# Tuning a nanobody against a Streptomyces SUKH-4 immunity protein

The target is a SUKH-4 immunity protein from a Streptomyces toxin-antitoxin system, possibly just one domain of it. The binder is a nanobody. Every complex described here is modelled, and every binding outcome is a prediction from those models, not a measurement.

Target sequence: MIATLTKPEQLARHGRLISTFTLVAGPEPDRREAGGLAVSVPPRLLTEEFGRGRVVRFEDVDFPSALTHTPTRRFLSETGLPEEHALFHLHMDEVLPTLTEAHSAEPSYALPPDADRLIILGHLEDANTLLLNGETGTLLTWTPTDPTPHPLPADVSTLAFTLWLLHRDTLCA

Starting design: DVQLQASGGGSVQAGGSLRLSCVASQNISRFSFMGWYRQVPGSQRERVALISSRYTHYAGSVEGRFTISRDNAKNSIYLQMNNLKPEDSAVYYCRAFSGGSYWGQGTQVTVSS

Predicted structure:
């Protein structure tokens, strides 16, 4: 039954989460059936898999003014994201800062043109940062040495479902 | 369940100081962060200051005037508010965050010109 799930050691260590996004989202997701996002993720799917205390939900007061994408705001408040996973951890030192806000203490790094709209969501293995475009809801990868973040075919629903899927796979390893 | 009790509000003249306290019913080391928020009637609640094990953050309007601190032994966080201005008048709320939010009742701060 789980033959379609890959074991952790069989996936390329670098980029396993990102490479799975395209399989989860598909080329033509029905965003109307998923509340304006790529994937429908029932809240209990995450809490049953990760535990209620391990799924982080945000409130309106947590959202920077740059986060205007209503489906993303709703997802983060009603469904949430896992706090920790082998391949991803939420940025919890600050609540949803923009790149500009996070960079203020270290102005020596070059900020991308849209830094005021790019929100730090969390961190991947191997020093990549997962960003959220506050206007479009699209996820991007970025490092401080990268002049331009790289868009992914993913939103917060894609991330949540992929983490759920891969977490089940690691339990079989 | 977590309960938070905020205290230390009151009335003060502009330029004065107040110190807010928030006591948690559980060990605060378990929370991802804690913080202070404020709300003026008719407006949305706004973030004032946050503290975690690694980091502090302040709203731009209070930076340099307010200091958040934490005492794990007393299960408490504090907000030292100096050089208070009339626009700082609000109900101040304590929050703790761990998978979800826990909110205190709030304490009124009133700054007279």
């Amino acid at each position: 039954m789980i033959a379609t799930l890959t074991k952790p050691e069989q996936l390329a260590r670098h980029g396993r989460l990102i490479s799975t996004f395209t399989l989860v989202a598909g080329p033509e997701p029905d965003r109307r059936e998923a509340g304006g996002l790529a994937v429908s993720v029932p809240p209990r799917l995450l809490t049953e898999e990760f535990g209620r205390g391990r799924v982080v939900r945000f409130e309106d007061v947590d959202f920077p003014s740059a986060l205007t994408h209503t489906p993303t705001r709703r997802f983060l408040s009603e469904t949430g994201l896992p706090e920790e996973h082998a391949l991803f951890h939420l940025h919890m030192d600050e609540v949803l800062p923009t790149l500009t806000e996070a960079h203020s203490a270290e102005p020596s790094y070059a900020l991308p043109p849209d830094a005021d709209r790019l929100i730090i969501l969390g961190h991947l293995e191997d020093a990549n940062t997962l960003l959220l475009n506050g206007e479009t809801g699209t996820l991007l990868t970025w490092t401080p040495t990268d002049p331009t973040p790289h868009p992914l075919p993913a939103d917060v629903s894609t991330l949540a479902f992929t983490l759920w899927l891969l977490h089940r796979d690691t339990l079989c390893a | 369940d977590v309960q938070l009790q905020a205290s230390g509000g009151g009335s003060v003249q502009a330029g004065g100081s107040l110190r807010l306290s928030c006591v948690a019913s559980q060990n605060i080391s378990r929370f991802s962060f804690m913080g202070w928020y404020r709300q003026v009637p008719g407006s949305q609640r706004e973030r004032v200051a946050l503290i975690s094990s690694r980091y502090t953050h302040y709203a731009g309007s209070v930076e340099g005037r307010f200091t958040i601190s934490r005492d794990n032994a007393k299960n408490s966080i504090y907000l030292q508010m100096n050089n208070l201005k009339p626009e700082d008048s609000a109900v101040y709320y304590c929050r703790a965050f761990s998978g979800g939010s826990y909110w205190g009742q709030g304490t009124q701060v009133t700054v007279s010109s």

Residues are numbered sequentially along each chain, not by an antibody scheme.

The starting nanobody meets the target with all three CDR loops and part of its framework. In CDR1, S32 hydrogen-bonds to target E83, and F33 rests on target M92 and V95. In CDR2, L50, R54, Y55 and H57 cover the target loop from D93 to V95, with a salt bridge from R54 to target D93. In CDR3, R95 pairs with target D62, F97 lies against target V56, R57 and M92, and S101 hydrogen-bonds to target E59. Framework residues Y37 and W103 sit against target V61, and W103 also bonds to target E59.

Each mutant is built on, and compared with, the best design so far, called the current lead.

## 1. F33V and R95Y

The mutant carrying F33V and R95Y is predicted to bind far less tightly than the current lead. Valine offers less surface than the phenylalanine that covers target M92 and V95, and tyrosine cannot replace the arginine's salt bridge to target D62. The mutant has no reliable modelled placement, and either substitution could be responsible. Neither is kept.

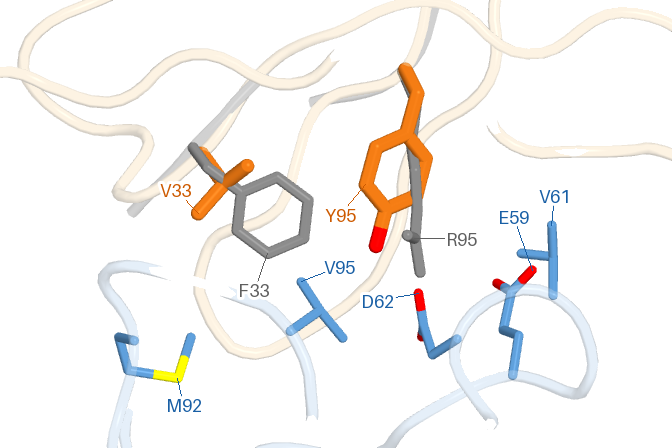
F33V and R95Y laid onto the earlier pose, with old side chains gray, new ones orange, and target E59, V61, D62, M92 and V95 blue. The close-ups each come from a single predicted structure, whose polar contacts are dashed; only those that persist from model to model count as bonds in the text.

## 2. F97Y

The binder with F97Y roughly matches the current lead in predicted affinity. The ring stays against target V56 and R57, and the tyrosine gains a hydrogen bond to the R57 backbone while leaving target M92. Elsewhere, binder R95 gains a salt bridge to target E59, and binder R54 loses its bridge to target D93. Gains and losses plausibly cancel, and the lead retains F97.

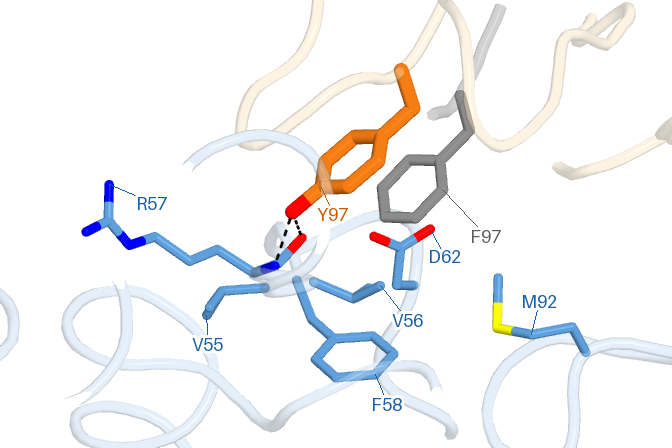
F97Y beside target V56, R57 and M92.

## 3. L50F

Where L50F is made, predicted affinity is essentially preserved. Leucine touches target V95, whereas the larger phenylalanine lies along target D93 and E94. This looks like an even trade between neighbouring parts of one loop, and the lead is unchanged.

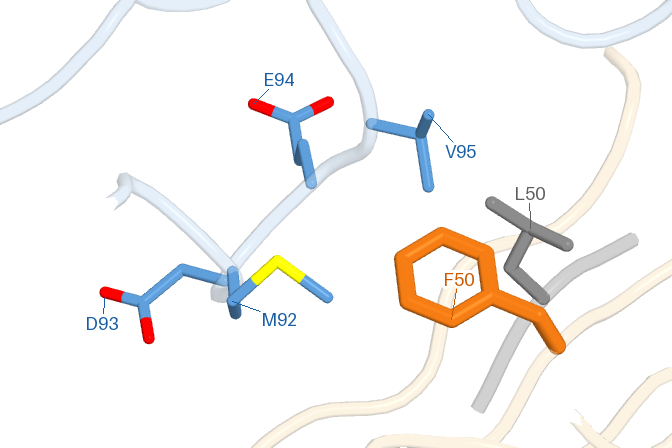
L50F beside the target loop from M92 to V95.

## 4. S101K

When S101K is applied, binding is expected to weaken. The serine hydrogen-bonds to target E59, and a lysine might seem a natural partner for that acid, yet the mutant settles into no dependable pose. Its long side chain may be a poor fit where a short one already reaches. Serine stays.

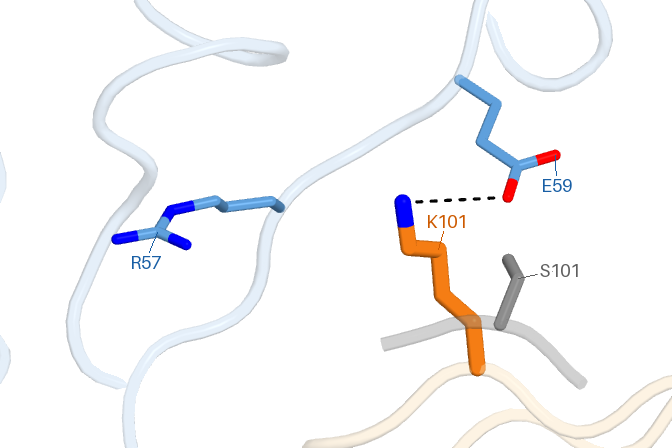
S101K near target R57 and E59.

## 5. R54K

Taken alone, R54K is predicted to leave binding about as tight as in the current lead. Arginine forms a salt bridge with target D93, while lysine finds no lasting partner, and binder Y55 also leaves target E94. That particular bridge therefore seems dispensable, perhaps because lysine still supplies positive charge near an acidic loop. The lead keeps R54.

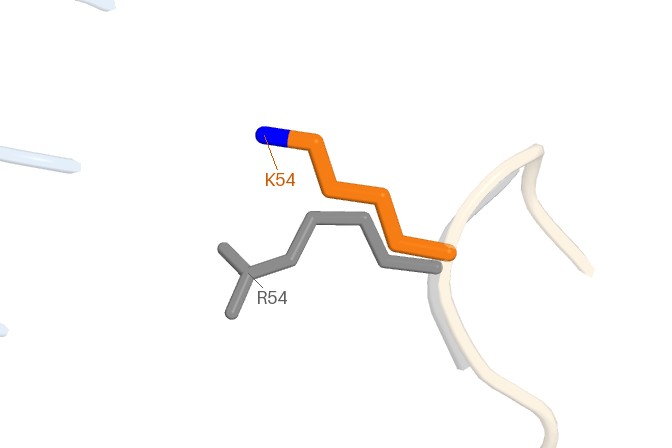
R54K, with the old binder laid onto the new pose and no target residue close enough to draw.

## 6. R54E

The binder with R54E is predicted to underperform the current lead by a wide margin. Glutamate puts a negative charge where arginine pairs with target D93, and no convincing complex emerges. Since lysine is tolerated without the bridge, repulsion from the acidic loop is a likelier cause than the lost bridge itself. The substitution is dropped.

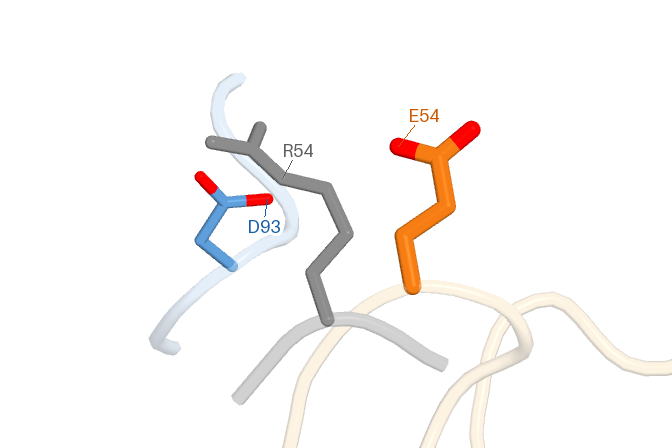
R54E near target D93.

## 7. L50F and F97L

Where L50F and F97L are made together, predicted affinity climbs. Binder position 50 moves its contact from target V95 to E94. The leucine at 97 keeps target V56 and M92, and exchanges R57 for the hydrophobic V95. CDR2 also engages more fully: S52 hydrogen-bonds to the backbone of target D93, and R54 gains a salt bridge to target E106.

L50F alone is neutral, and F97L has not been tried alone, so the gain may come from the leucine or from the pair. Both are carried forward in the new lead.

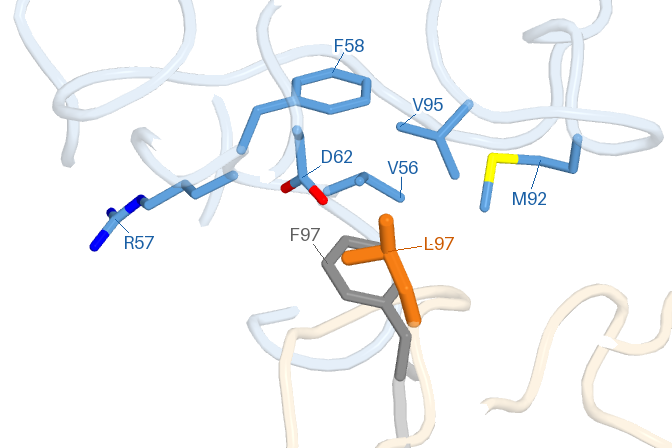
F97L among target V56, R57, M92 and V95.

## 8. R95N and Y102Q

When R95N and Y102Q are applied, binding is expected to weaken sharply. In the current lead, binder R95 bridges to target E59 and D62, which a short, neutral asparagine cannot do. Binder Y102 has no persistent contact, though it might support the shape of CDR3.

The mutant cannot be placed reliably and is discarded. As in mutant 1, suspicion falls on the loss of arginine, but neither mutant isolates it.

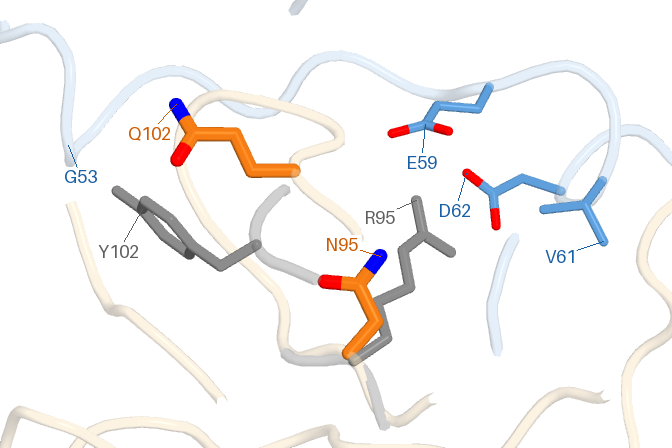
R95N and Y102Q laid onto the earlier pose, with target G53, E59, V61 and D62.

## 9. Y55T and L97G

The mutant with Y55T and L97G is predicted to bind less tightly than the current lead. Binder Y55 lies against target D93 and hydrogen-bonds to E106, whereas threonine only grazes target M92 and D93. Glycine gives up the leucine's contacts with target V56, M92 and V95.

The binder shifts, finding some new contacts but losing the bond from its S52 to the target D93 backbone. Either smaller residue could lie behind the decline, and neither is kept.

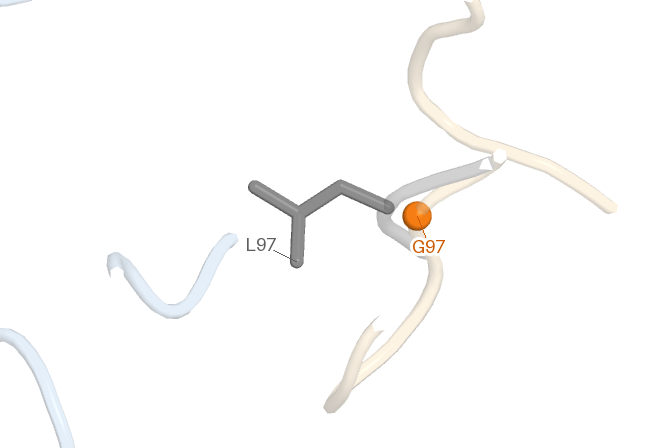
L97G, with the old binder laid onto the new pose and no target residue near enough to draw.

## 10. S32W

The binder with S32W is predicted to outbind the current lead. Serine touches only target M92. Tryptophan spreads across target V56, L90, M92 and V95 and hydrogen-bonds to E83. An indole, with its broad nonpolar face and NH donor, seems well suited to a hydrophobic patch edged by an acid.

Binder L97 loses its contacts with that same patch, suggesting that tryptophan takes over its role, and binder R47 gains a salt bridge to target E94. W32 joins the lead.

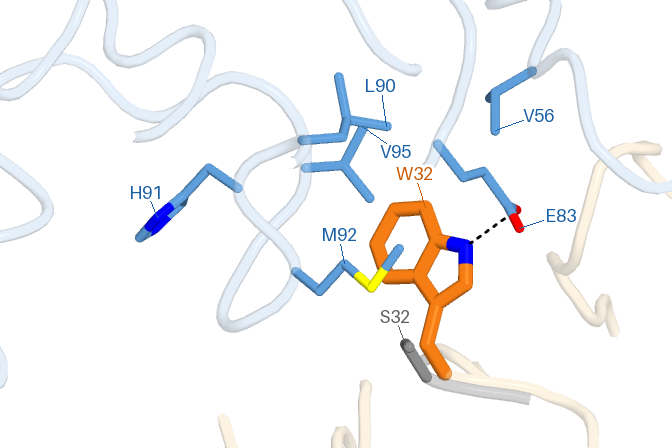
S32W among target V56, E83, L90, M92 and V95.

## 11. F50L

Where F50L is made, predicted affinity falls steeply. Phenylalanine lies against target E94, while the restored leucine merely brushes target V95. Although binder H57 picks up target E94, binder W32 loses target E83 and V95, and binder S52 no longer presses against target D93.

The two residues are interchangeable in mutant 3, so the value of the ring evidently depends on its surroundings. It may now hold the binder in an orientation that the later substitutions need. F50 stays.

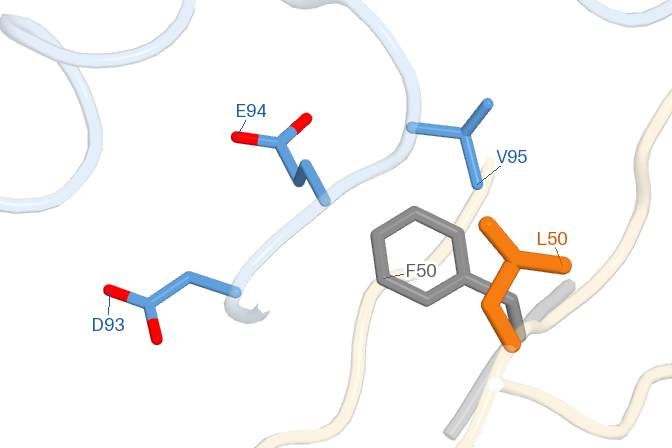
F50L beside target D93, E94 and V95.

## 12. S98Y

When S98Y is applied, the hold on the target is expected to loosen. Serine makes only glancing contact with target G53 and E83, and tyrosine does no more than skim G53. Some contacts appear elsewhere, but binder W32 loses its bond to target E83, and binder R47 and R95 lose their bridges to target E94 and E59, respectively. The extra bulk seems to disturb the interface for little return, so S98 remains.

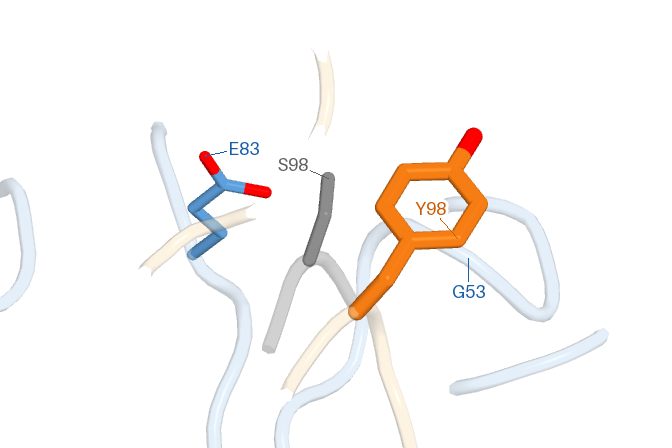
S98Y near target G53 and E83.

## 13. W32K

Taken alone, W32K gives a binder predicted to hold the target about as tightly as the current lead. Lysine surrenders much of the hydrophobic patch but keeps target M92 and forms salt bridges with target E83 and E84. Binder L97 returns to target V56, M92 and V95.

The site apparently accepts two solutions: tryptophan covers the patch itself, or lysine engages the acidic edge while leucine covers the patch. With no clear gain, the lead keeps W32.

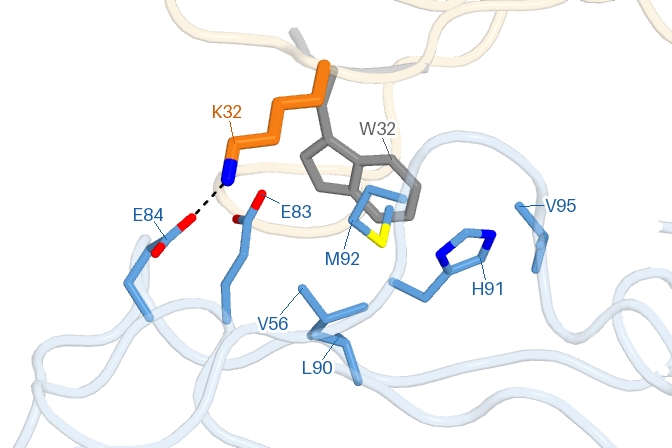
W32K among target V56, E83, E84, M92 and V95.

## 14. F33R

The binder with F33R falls far short of the current lead in predicted affinity. Arginine still touches target V95, but it brings a charge to a nonpolar contact, probably at a cost in lost hydration. Binder W32 also loses target E83 and V95, and binder R47 loses its bridge to target E94. Even on this acidic surface, positive charge appears to need the right location. F33 is retained.

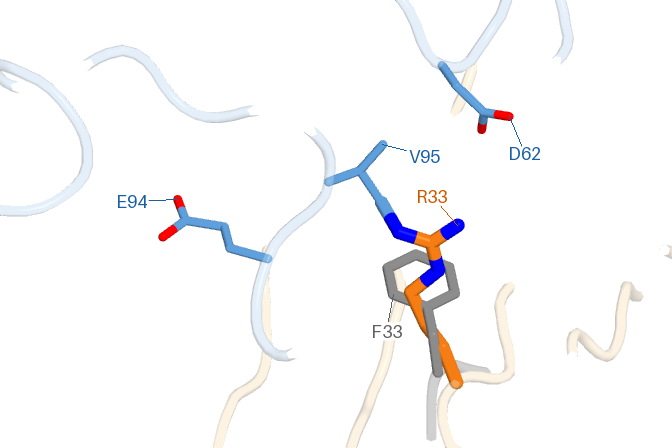
F33R near target D62, E94 and V95.

## 15. S52T

Where S52T is made, predicted affinity rises. Like serine, threonine sits against target D93 and hydrogen-bonds to its backbone, so the contacts do not explain the gain. The added methyl group might improve the fit or restrict the side chain's motion. T52 is carried forward.

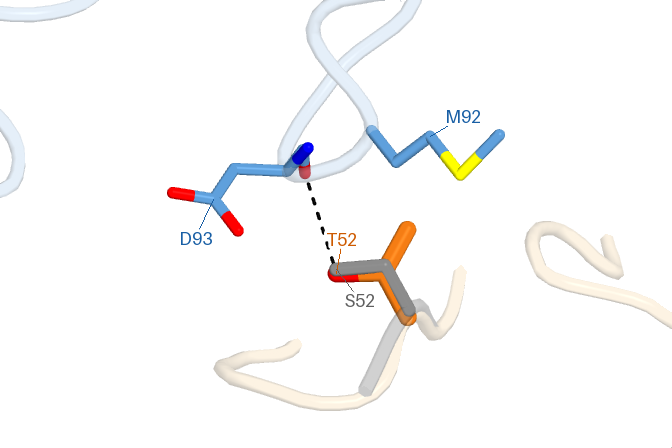
S52T beside target M92 and D93.

## 16. S101Y

When S101Y is applied, binding is expected to weaken greatly. Tyrosine keeps the hydrogen bond to target E59 and adds packing against it, while binder W32 loses touch with target L90. These modest changes hardly account for so large a drop. Since lysine also fares poorly here, the position may favor a small side chain. S101 stays.

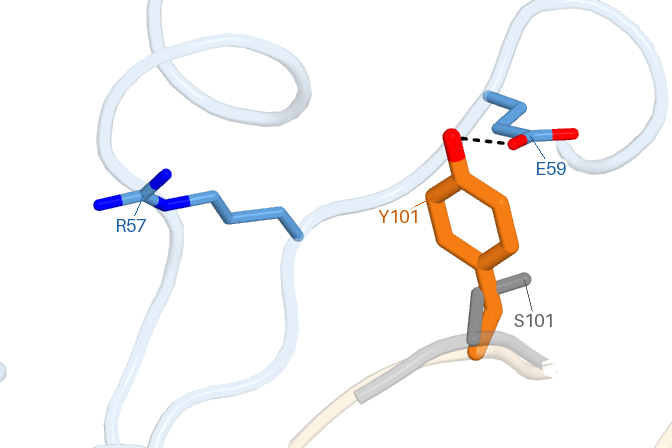
S101Y near target R57 and E59.

## The final design and what the target wants

The best design overall is mutant 15, which carries S32W, L50F, S52T and F97L. It is predicted to bind far better than the starting design, and its interface is modelled with confidence.

Final design: DVQLQASGGGSVQAGGSLRLSCVASQNISRFWFMGWYRQVPGSQRERVAFITSRYTHYAGSVEGRFTISRDNAKNSIYLQMNNLKPEDSAVYYCRALSGGSYWGQGTQVTVSS

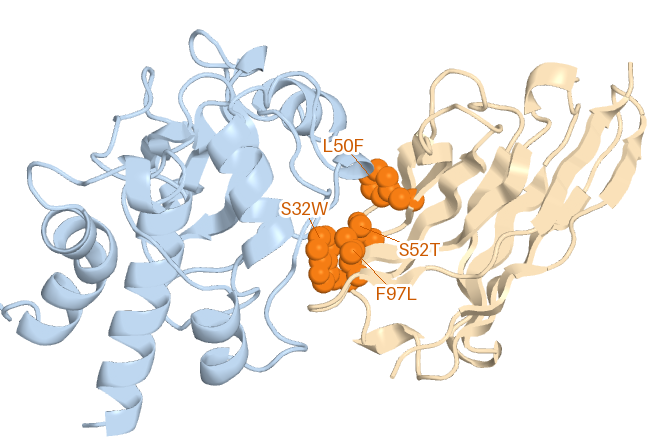
The whole final complex, with the target pale blue, the binder pale orange, and side chains that differ from the start as orange spheres.

This target presents a hydrophobic patch among acidic residues. Over the patch, around target L90, M92 and V95, the predictions favor tryptophan at binder position 32 and phenylalanine at 33. Lysine is a comparable option at 32, where it reaches target E83 and E84 while binder L97 covers the patch.

Along target D93 and E94, the predictions favor phenylalanine at binder position 50 once W32 and L97 are present, threonine at 52, and a positive residue at 54. Around target E59, V61 and D62, they favor a small hydrogen-bonding residue at binder position 101 and, probably, arginine at 95. The binder's aromatic Y37, Y55 and W103 also carry contacts, though none is tested by itself.

The predictions argue against an acid at binder position 54, arginine at 33, tyrosine at 98, long or bulky residues at 101, and shrinking 55 and 97 together. They also favor judging each substitution in its present background, since one that is neutral at the start can matter greatly after its neighbours change.